# Side-chain changes in a minibinder for a SWIM-type domain protein

The target is a SWIM-type domain-containing protein from Thermogladius.

Target sequence: MSTAGYCSARDSIRKVLEVSKTVGVVDEQALRRFVKVNVQGADLNTWVYMGPSGDYVIVPGVFCSCSDFTIRVVGRREKCYCKHLVEQVLSEKRGLYRVVDLGSFDEYVKILNEVFTQNLTSTLRKKLYTR

Starting minibinder sequence: MSEEQKEAYEYLAEFLMYLSKFLKTKDKKKAKEYKKKVKELYIKIKSKPDPNKKLLVAAAVLIVYLNELDEKYGKGSKFENPEEFEKYFQ

This is the structural model for those sequences.
């Protein structure tokens, strides 16, 4: 029994992007919906996608809190990634993302809570709209 | 938000912090220490009220997928008994 482990989202995305003409259209506006979240100057490998259908926590190449990842990637193993994991890679490569440096760990906790319980982080959205 | 809910998300935040440290370090000793912290925090998350098991599933998925990415430290650094985490994916 040479059981397959879980497929690597990182490796699968890398292969797809190398042959980009064989995969679907990338929505450039979606690439602008990504936020890299740092805490007191520390990079915690945490991004947030802020989209029209909801806000999702992303660990690049590993995890997305969206239902497509939970159901089709993890539960049914129909694919190795959701579209947000591909878009995050492209957003980072093209420099289309925003960076937020949270002043406290408590703000980070609050954002995680809001995303997981409400699918919407008003805390993060307010910081992006403040001048 | 309730104190129990706030505490659960404090554990998740710490979990993600140590996971990030694990992903970045090239020091085998530190990787083992961060992995231990991640496992301890998984247990703390499991002990908290978690409607619909959103936190536990996220933590379990991250642990299982981390094992797939942890090639740089060999099999000795992988999380033990991945089957215990996989049962939450059904």

All structures and binding outcomes described here are computed predictions, with no affinity measurements behind them.

## Trial 1: V64L

V64L, in the binder's third helix, improved predicted binding. Leucine lay against the target's loop residue Tyr6, as valine had, and the binder's Glu68 gained a salt bridge to target Arg10. The longer hydrophobic side chain may have settled this end of the helix more favorably. This design became the parent, the best so far and the basis for further changes.

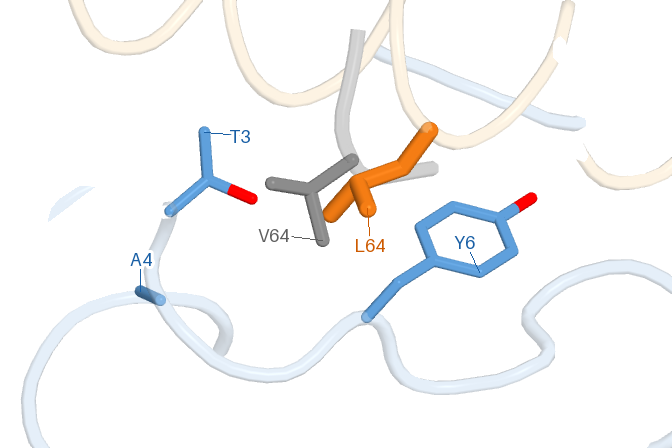
V64L beside target Thr3, Ala4 and Tyr6, with the old side chain in gray, the new one in orange and target residues in blue. Dashes in these pictures mark polar contacts in a single prediction; the text follows the consensus of the predictions, so the two can differ.

## Trial 2: E10D, L12F, A13P and M17L

Together, E10D, L12F, A13P and M17L sharply reduced predicted binding, and no reliable complex emerged. In the parent, these first-helix positions had covered a hydrophobic target surface made of Leu44, Phe105, Tyr108, Val109, Leu112 and Phe116. Proline, which cannot donate a helical backbone hydrogen bond, was a plausible culprit, but its effect was not isolated.

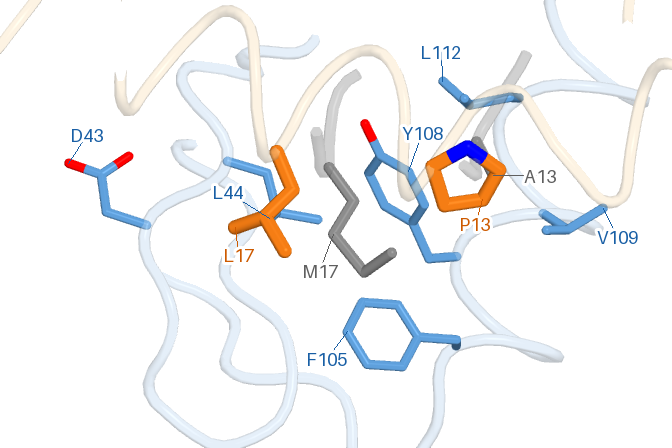
A13P and M17L near target Leu44, Phe105, Tyr108 and Leu112.

## Trial 3: E14D, V61E, E68I and L69R

Predicted binding was greatly reduced by E14D, V61E, E68I and L69R, and the binder's placement became uncertain. Its Val61 had rested on target Val62, Phe63 and Phe69, where burying a carboxylate would probably be costly. Isoleucine also could not keep Glu68's salt bridge to target Arg10. Any of the changes could have contributed.

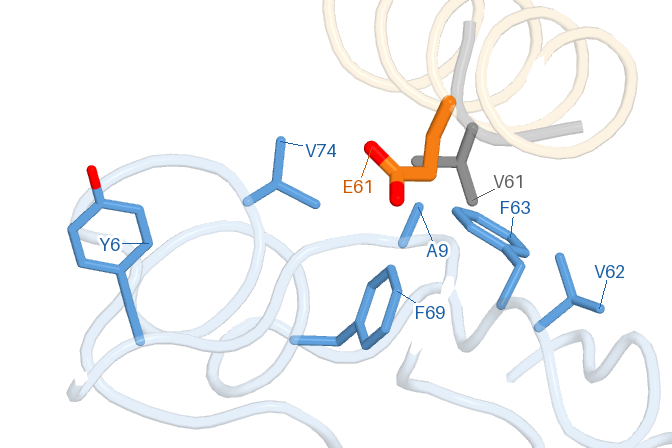
V61E with target Val62, Phe63, Phe69 and Val74.

## Trial 4: N52H

N52H, in a binder loop, reduced predicted binding by a wide margin. Asparagine had only grazed target Phe116, and histidine made no lasting contact. Farther away, the binder's Val61 traded target Val62 for Val74, and its Leu64 left target Tyr6. The local contacts did not explain so large an effect.

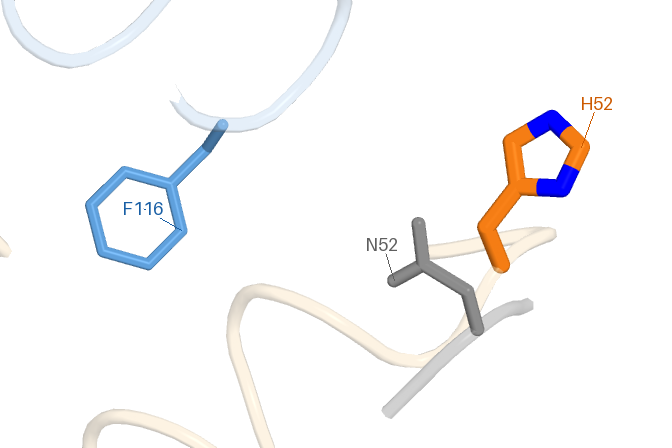
N52H near target Phe116.

## Trial 5: E86Q

With E86Q, in the binder's fourth helix, predicted binding was reduced. Glutamate had made no persistent target contact, whereas glutamine hydrogen-bonded to the backbone of target Gly75. However, the binder shifted, and its Lys54 lost a hydrogen bond to target Asn119. The new peripheral bond apparently did not compensate for the rearrangement.

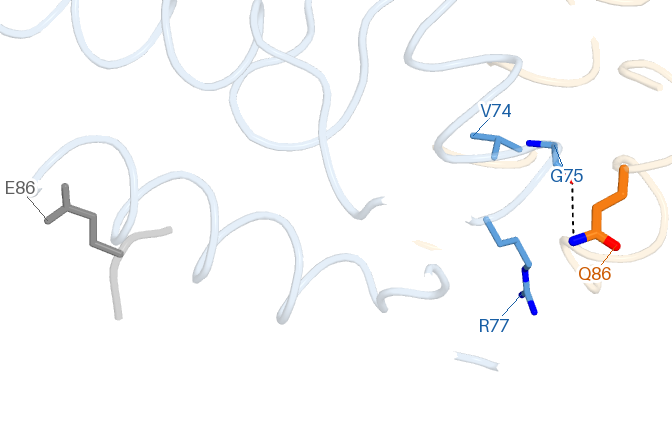
E86Q near target Val74, Gly75 and Arg77, with the old binder superimposed on the new pose.

## Trial 6: K54E

K54E, a charge reversal in the third helix, strongly reduced predicted binding. Glutamate still touched target Phe116 but lacked lysine's hydrogen bond to target Asn119. The binder moved, with its Tyr9 leaving target Leu112 and its Glu14 leaving target Phe105. This disturbance of the first helix may have mattered more than the missing bond.

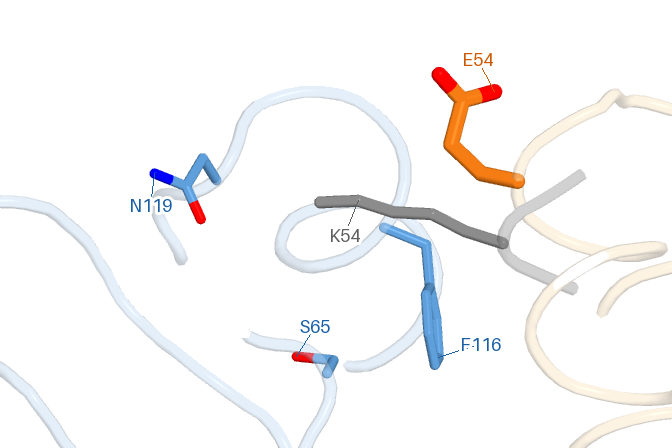
K54E with target Ser65, Phe116 and Asn119.

## Trial 7: Y9F, V61A, Y65R and F89Q

The combination of Y9F, V61A, Y65R and F89Q improved predicted binding. The binder's Phe9 kept tyrosine's contacts with target Leu112, Asn113, Phe116 and Thr117. In a shifted pose, the smaller Ala61 sat against target Phe63 and Val74, while Gln89 gave up phenylalanine's contacts with target Arg10 and Gly61.

Tyr65 of the binder had lain against target Arg10 and Val62. Arginine instead ran along target Ala9, Val62 and Phe69 and hydrogen-bonded to target Ser12 and the Val62 backbone. Its long stem and polar tip seemed well suited to this mixed surface, although no single change could be credited. All four were carried into the new parent.

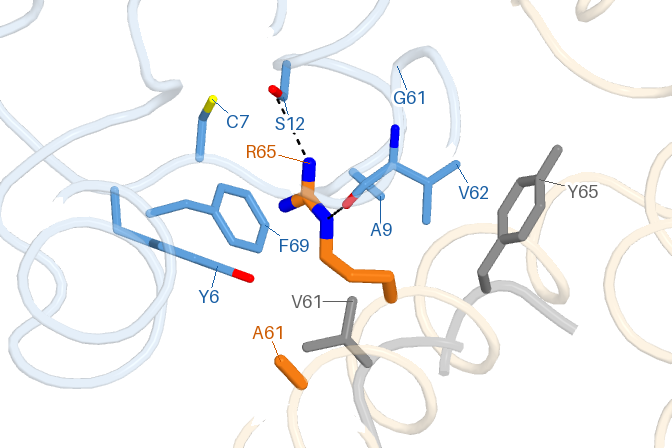
Y65R and V61A among target Ala9, Ser12, Val62 and Phe69.

## Trial 8: E68V

E68V reduced predicted binding. In the new parent, this third-helix glutamate hydrogen-bonded to target Tyr6 and the backbone of target Ala9. Valine touched target Tyr6 and Ser8 but could form neither bond, suggesting that nonpolar contact was a poor substitute here.

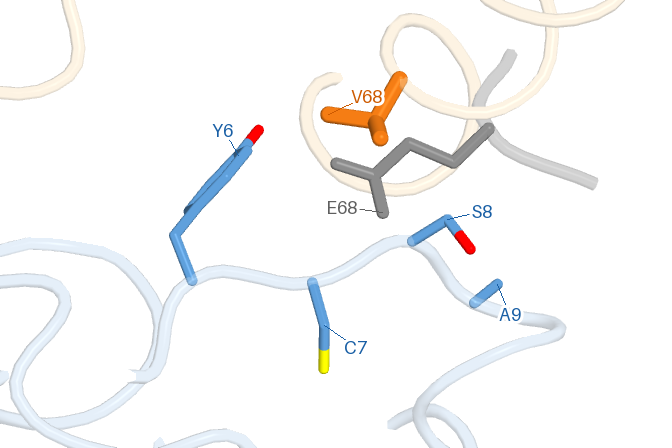
E68V beside target Tyr6, Cys7, Ser8 and Ala9.

## Trial 9: M1H

Predicted binding was essentially unchanged by M1H. The binder's terminal methionine had rested on target Asn113, while histidine found no regular partner. That contact appeared dispensable, but the change offered no advantage and was not kept.

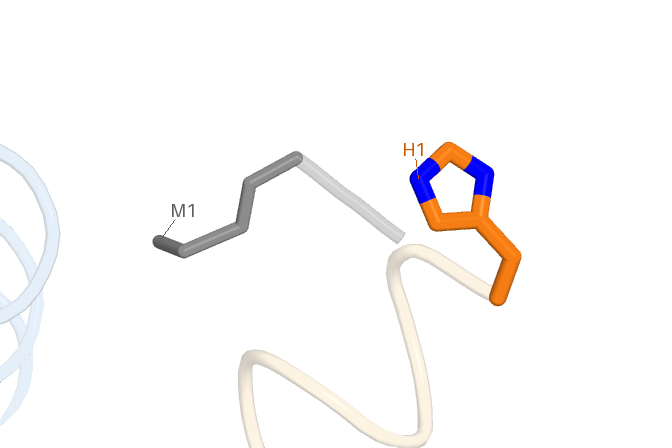
M1H, with the old binder superimposed on the new pose and no target residue near enough to draw.

## Trial 10: M17Y, L62Y, S77D and Y88V

M17Y, L62Y, S77D and Y88V left predicted binding much reduced. The binder shifted, its Tyr17 only brushed target Leu44, and its Tyr62 lost leucine's contact with target Phe63. Binder positions 77 and 88 had no sustained target contact before or after. The bulky tyrosines may have fitted poorly where aliphatic side chains had served, though neither was tested alone.

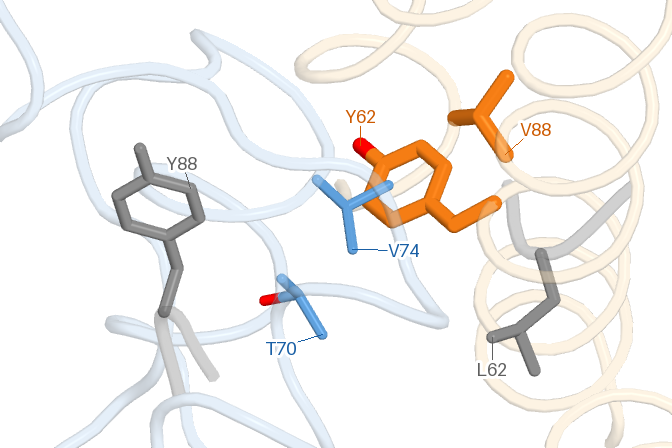
L62Y and Y88V with target Thr70 and Val74, the old binder superimposed on the new pose.

## Trial 11: Q5T, L12I, A61T and R65K

A large reduction in predicted binding followed Q5T, L12I, A61T and R65K. In the first helix, Thr5 lost glutamine's hydrogen bond to target Asn113, and Ile12 scarcely reached target Leu112, where leucine had met both it and Phe116. In the third, Thr61 brought a hydroxyl among target Phe63, Phe69 and Val74. The binder's Lys65 kept the bond to target Ser12 but lost target Phe69 and the Val62 backbone bond. Several modest mismatches may have added up.

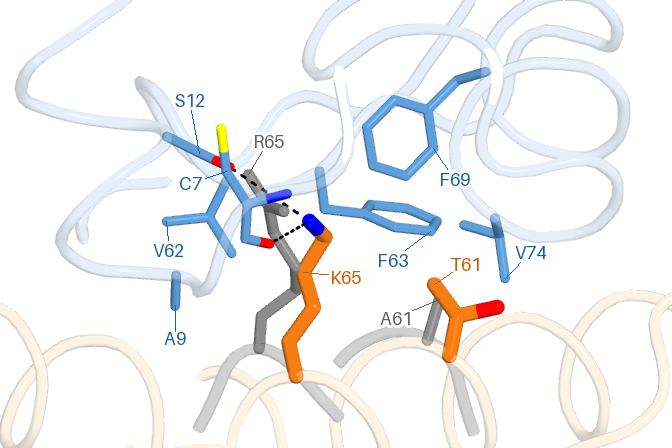
R65K and A61T with target Cys7, Ser12, Val62, Phe63 and Phe69.

## Trial 12: E10R, L16F, Y88F and Q89E

E10R, L16F, Y88F and Q89E together reduced predicted binding. The binder's Arg10 replaced a like-charge encounter with target Asp106 by a salt bridge. Its Phe16 reached beyond target Leu112 to Val57, Val59, Phe63, Tyr108 and Phe116, while positions 88 and 89 stayed clear of the target. Binder Leu12 lost target Leu112, possibly through crowding, but the mostly attractive new contacts did not explain the outcome.

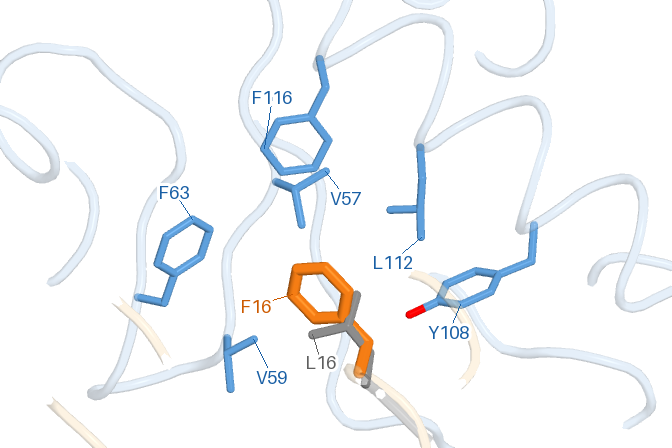
L16F among target Val57, Val59, Phe63, Tyr108, Leu112 and Phe116.

## Trial 13: R65S

R65S alone reduced predicted binding severely. Serine kept the contact and backbone hydrogen bond with target Val62 but no longer reached target Ala9, Ser12 or Phe69. The binder's Glu68 also lost its bonds to target Tyr6 and Ala9. Arginine's length thus seemed to support its neighbors' interactions as well as its own.

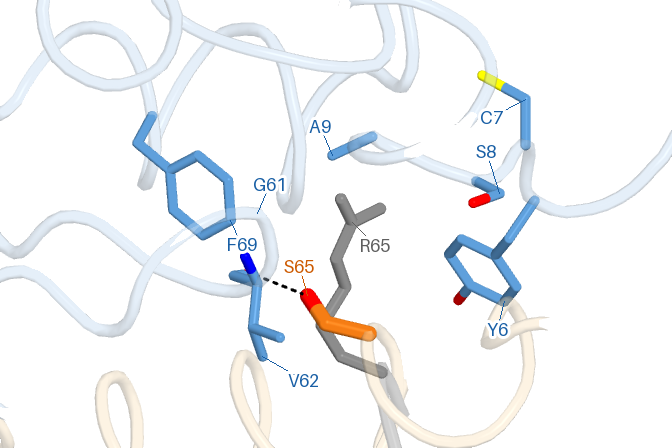
R65S with target Tyr6, Ala9, Val62 and Phe69.

## Trial 14: L16N, N52P, L64Q and R65E

With L16N, N52P, L64Q and R65E, predicted binding was heavily reduced. The binder's Asn16 exchanged leucine's contact with target Leu112 for a hydrogen bond to target Tyr108. Its Pro52 made no regular contact, and its Gln64 lay against target Tyr6. In a shifted pose, binder Glu65 bonded to target Tyr6 and Arg10 but left Ala9, Ser12 and Phe69. The new polar interactions probably failed to repay the lost hydrophobic contact.

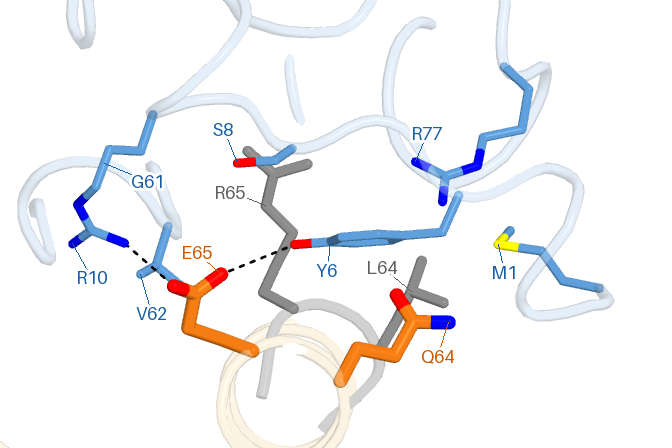
R65E and L64Q near target Tyr6, Arg10, Val62 and Arg77.

## Trial 15: Q5I, F9Y, S20N and R65E

Q5I, F9Y, S20N and R65E reduced predicted binding. The binder's Ile5 could not hydrogen-bond to target Asn113, its Tyr9 matched phenylalanine's contacts, and its Asn20 bonded to target Asp43 instead of the Leu44 backbone. Binder Glu65 retained only target Phe69, and Glu68 again lost its bonds to target Tyr6 and Ala9. The resemblance to R65S implicated the loss of arginine without proving it responsible.

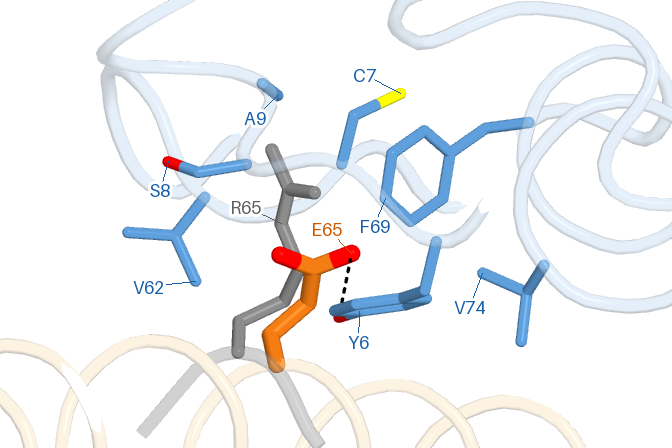
R65E with target Tyr6, Ala9, Val62 and Phe69.

## Trial 16: R65M

Predicted binding was reduced by R65M. Methionine preserved the contacts with target Ala9 and Val62 but lost Phe69 and arginine's hydrogen bonds. The penalty was smaller than for serine, suggesting that a long nonpolar chain did part of arginine's work and that the guanidinium group supplied the rest.

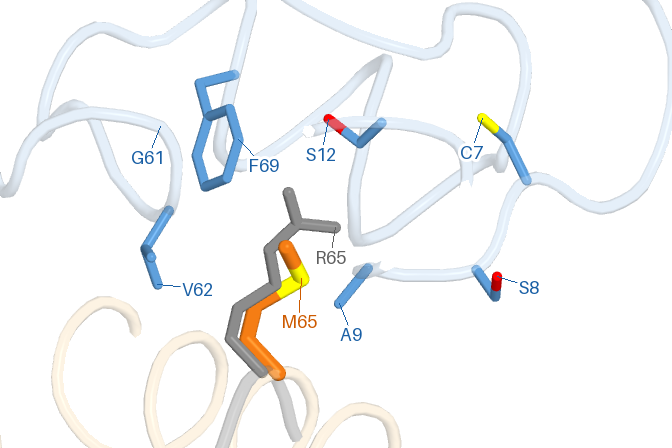
R65M with target Ala9, Ser12, Val62 and Phe69.

## Trial 17: A58E

A58E, in the third helix, caused a steep reduction in predicted binding. Alanine had fitted against target Phe63 and Phe116. Glutamate kept both contacts, touched target Ser65 and hydrogen-bonded to target Thr70, which lost its contact with binder Val57. Placing a larger, charged group by these aromatic rings probably cost more than the bond returned.

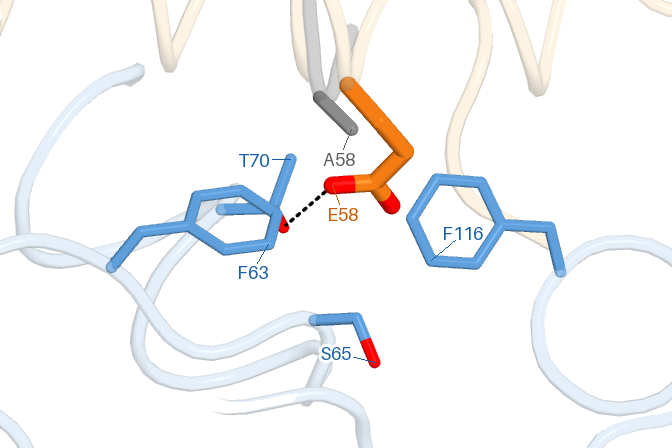
A58E among target Phe63, Ser65, Thr70 and Phe116.

## Trial 18: L69P

L69P reduced predicted binding. This third-helix leucine had covered target Ala9 and Arg10, whereas proline only skimmed target Ser8. The binder shifted and formed new backbone hydrogen bonds, but its Glu68 lost the bond to target Tyr6. Lost contact and a distorted helix were both plausible causes.

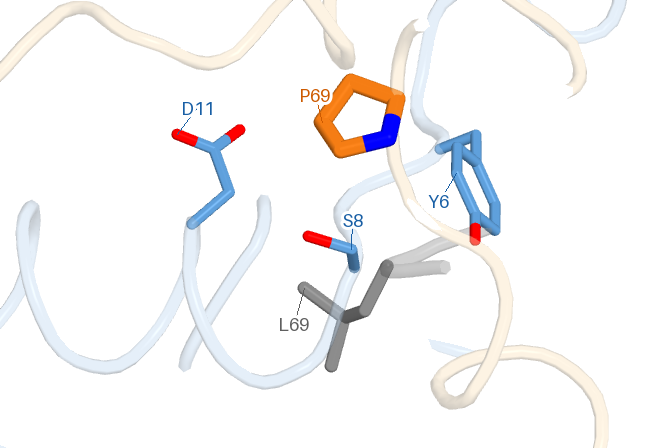
L69P near target Tyr6, Ser8 and Asp11, with the old binder superimposed on the new pose.

## The final design and the target's preferences

The best design was the parent from trial 7, carrying Y9F, V61A, V64L, Y65R and F89Q. Its predicted binding was greatly improved over the start, and its interface was modelled with confidence.

Final sequence: MSEEQKEAFEYLAEFLMYLSKFLKTKDKKKAKEYKKKVKELYIKIKSKPDPNKKLLVAAAALILRLNELDEKYGKGSKFENPEEFEKYQQ

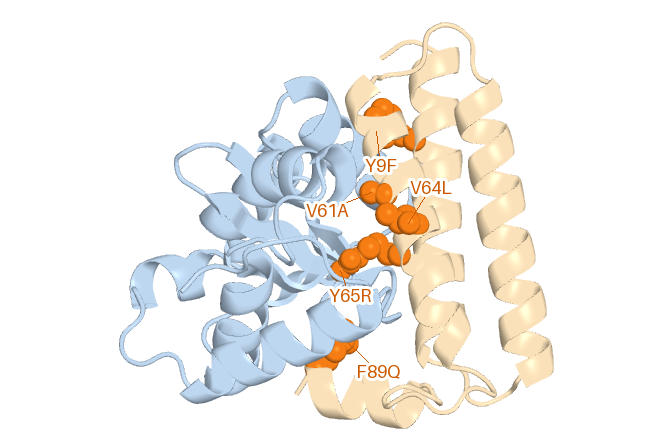
The final complex, with the target in pale blue, the binder in pale orange and side chains that differ from the start as orange spheres.

The predictions favored a hydrophobic first helix, with an aromatic ring at position 9 and Leu12, Ala13, Leu16 and Met17 covering target Leu44, Phe105, Tyr108, Leu112 and Phe116. Binder Gln5, Ser20 and Lys24 added polar contacts with target Asn113 and the Asp43–Leu44 loop. These preferences rested on the modelled contacts and on grouped changes.

On the third helix, the predictions favored small nonpolar residues at 58 and 61 against target Phe63, beside Leu62, and leucine over valine at 64. The clearest preferences were for Arg65, combining reach with hydrogen bonds to target Ser12 and the Val62 backbone, and Glu68, bonding to target Tyr6 and Ala9. Leu69 completed this patch.

The predictions disfavored acidic residues at 54 and 58, histidine at 52, glutamine at 86, proline in the contacting helices, and shorter or nonpolar replacements at 65 and 68. An added hydrogen bond or salt bridge was seldom enough when it came at the expense of the surrounding fit.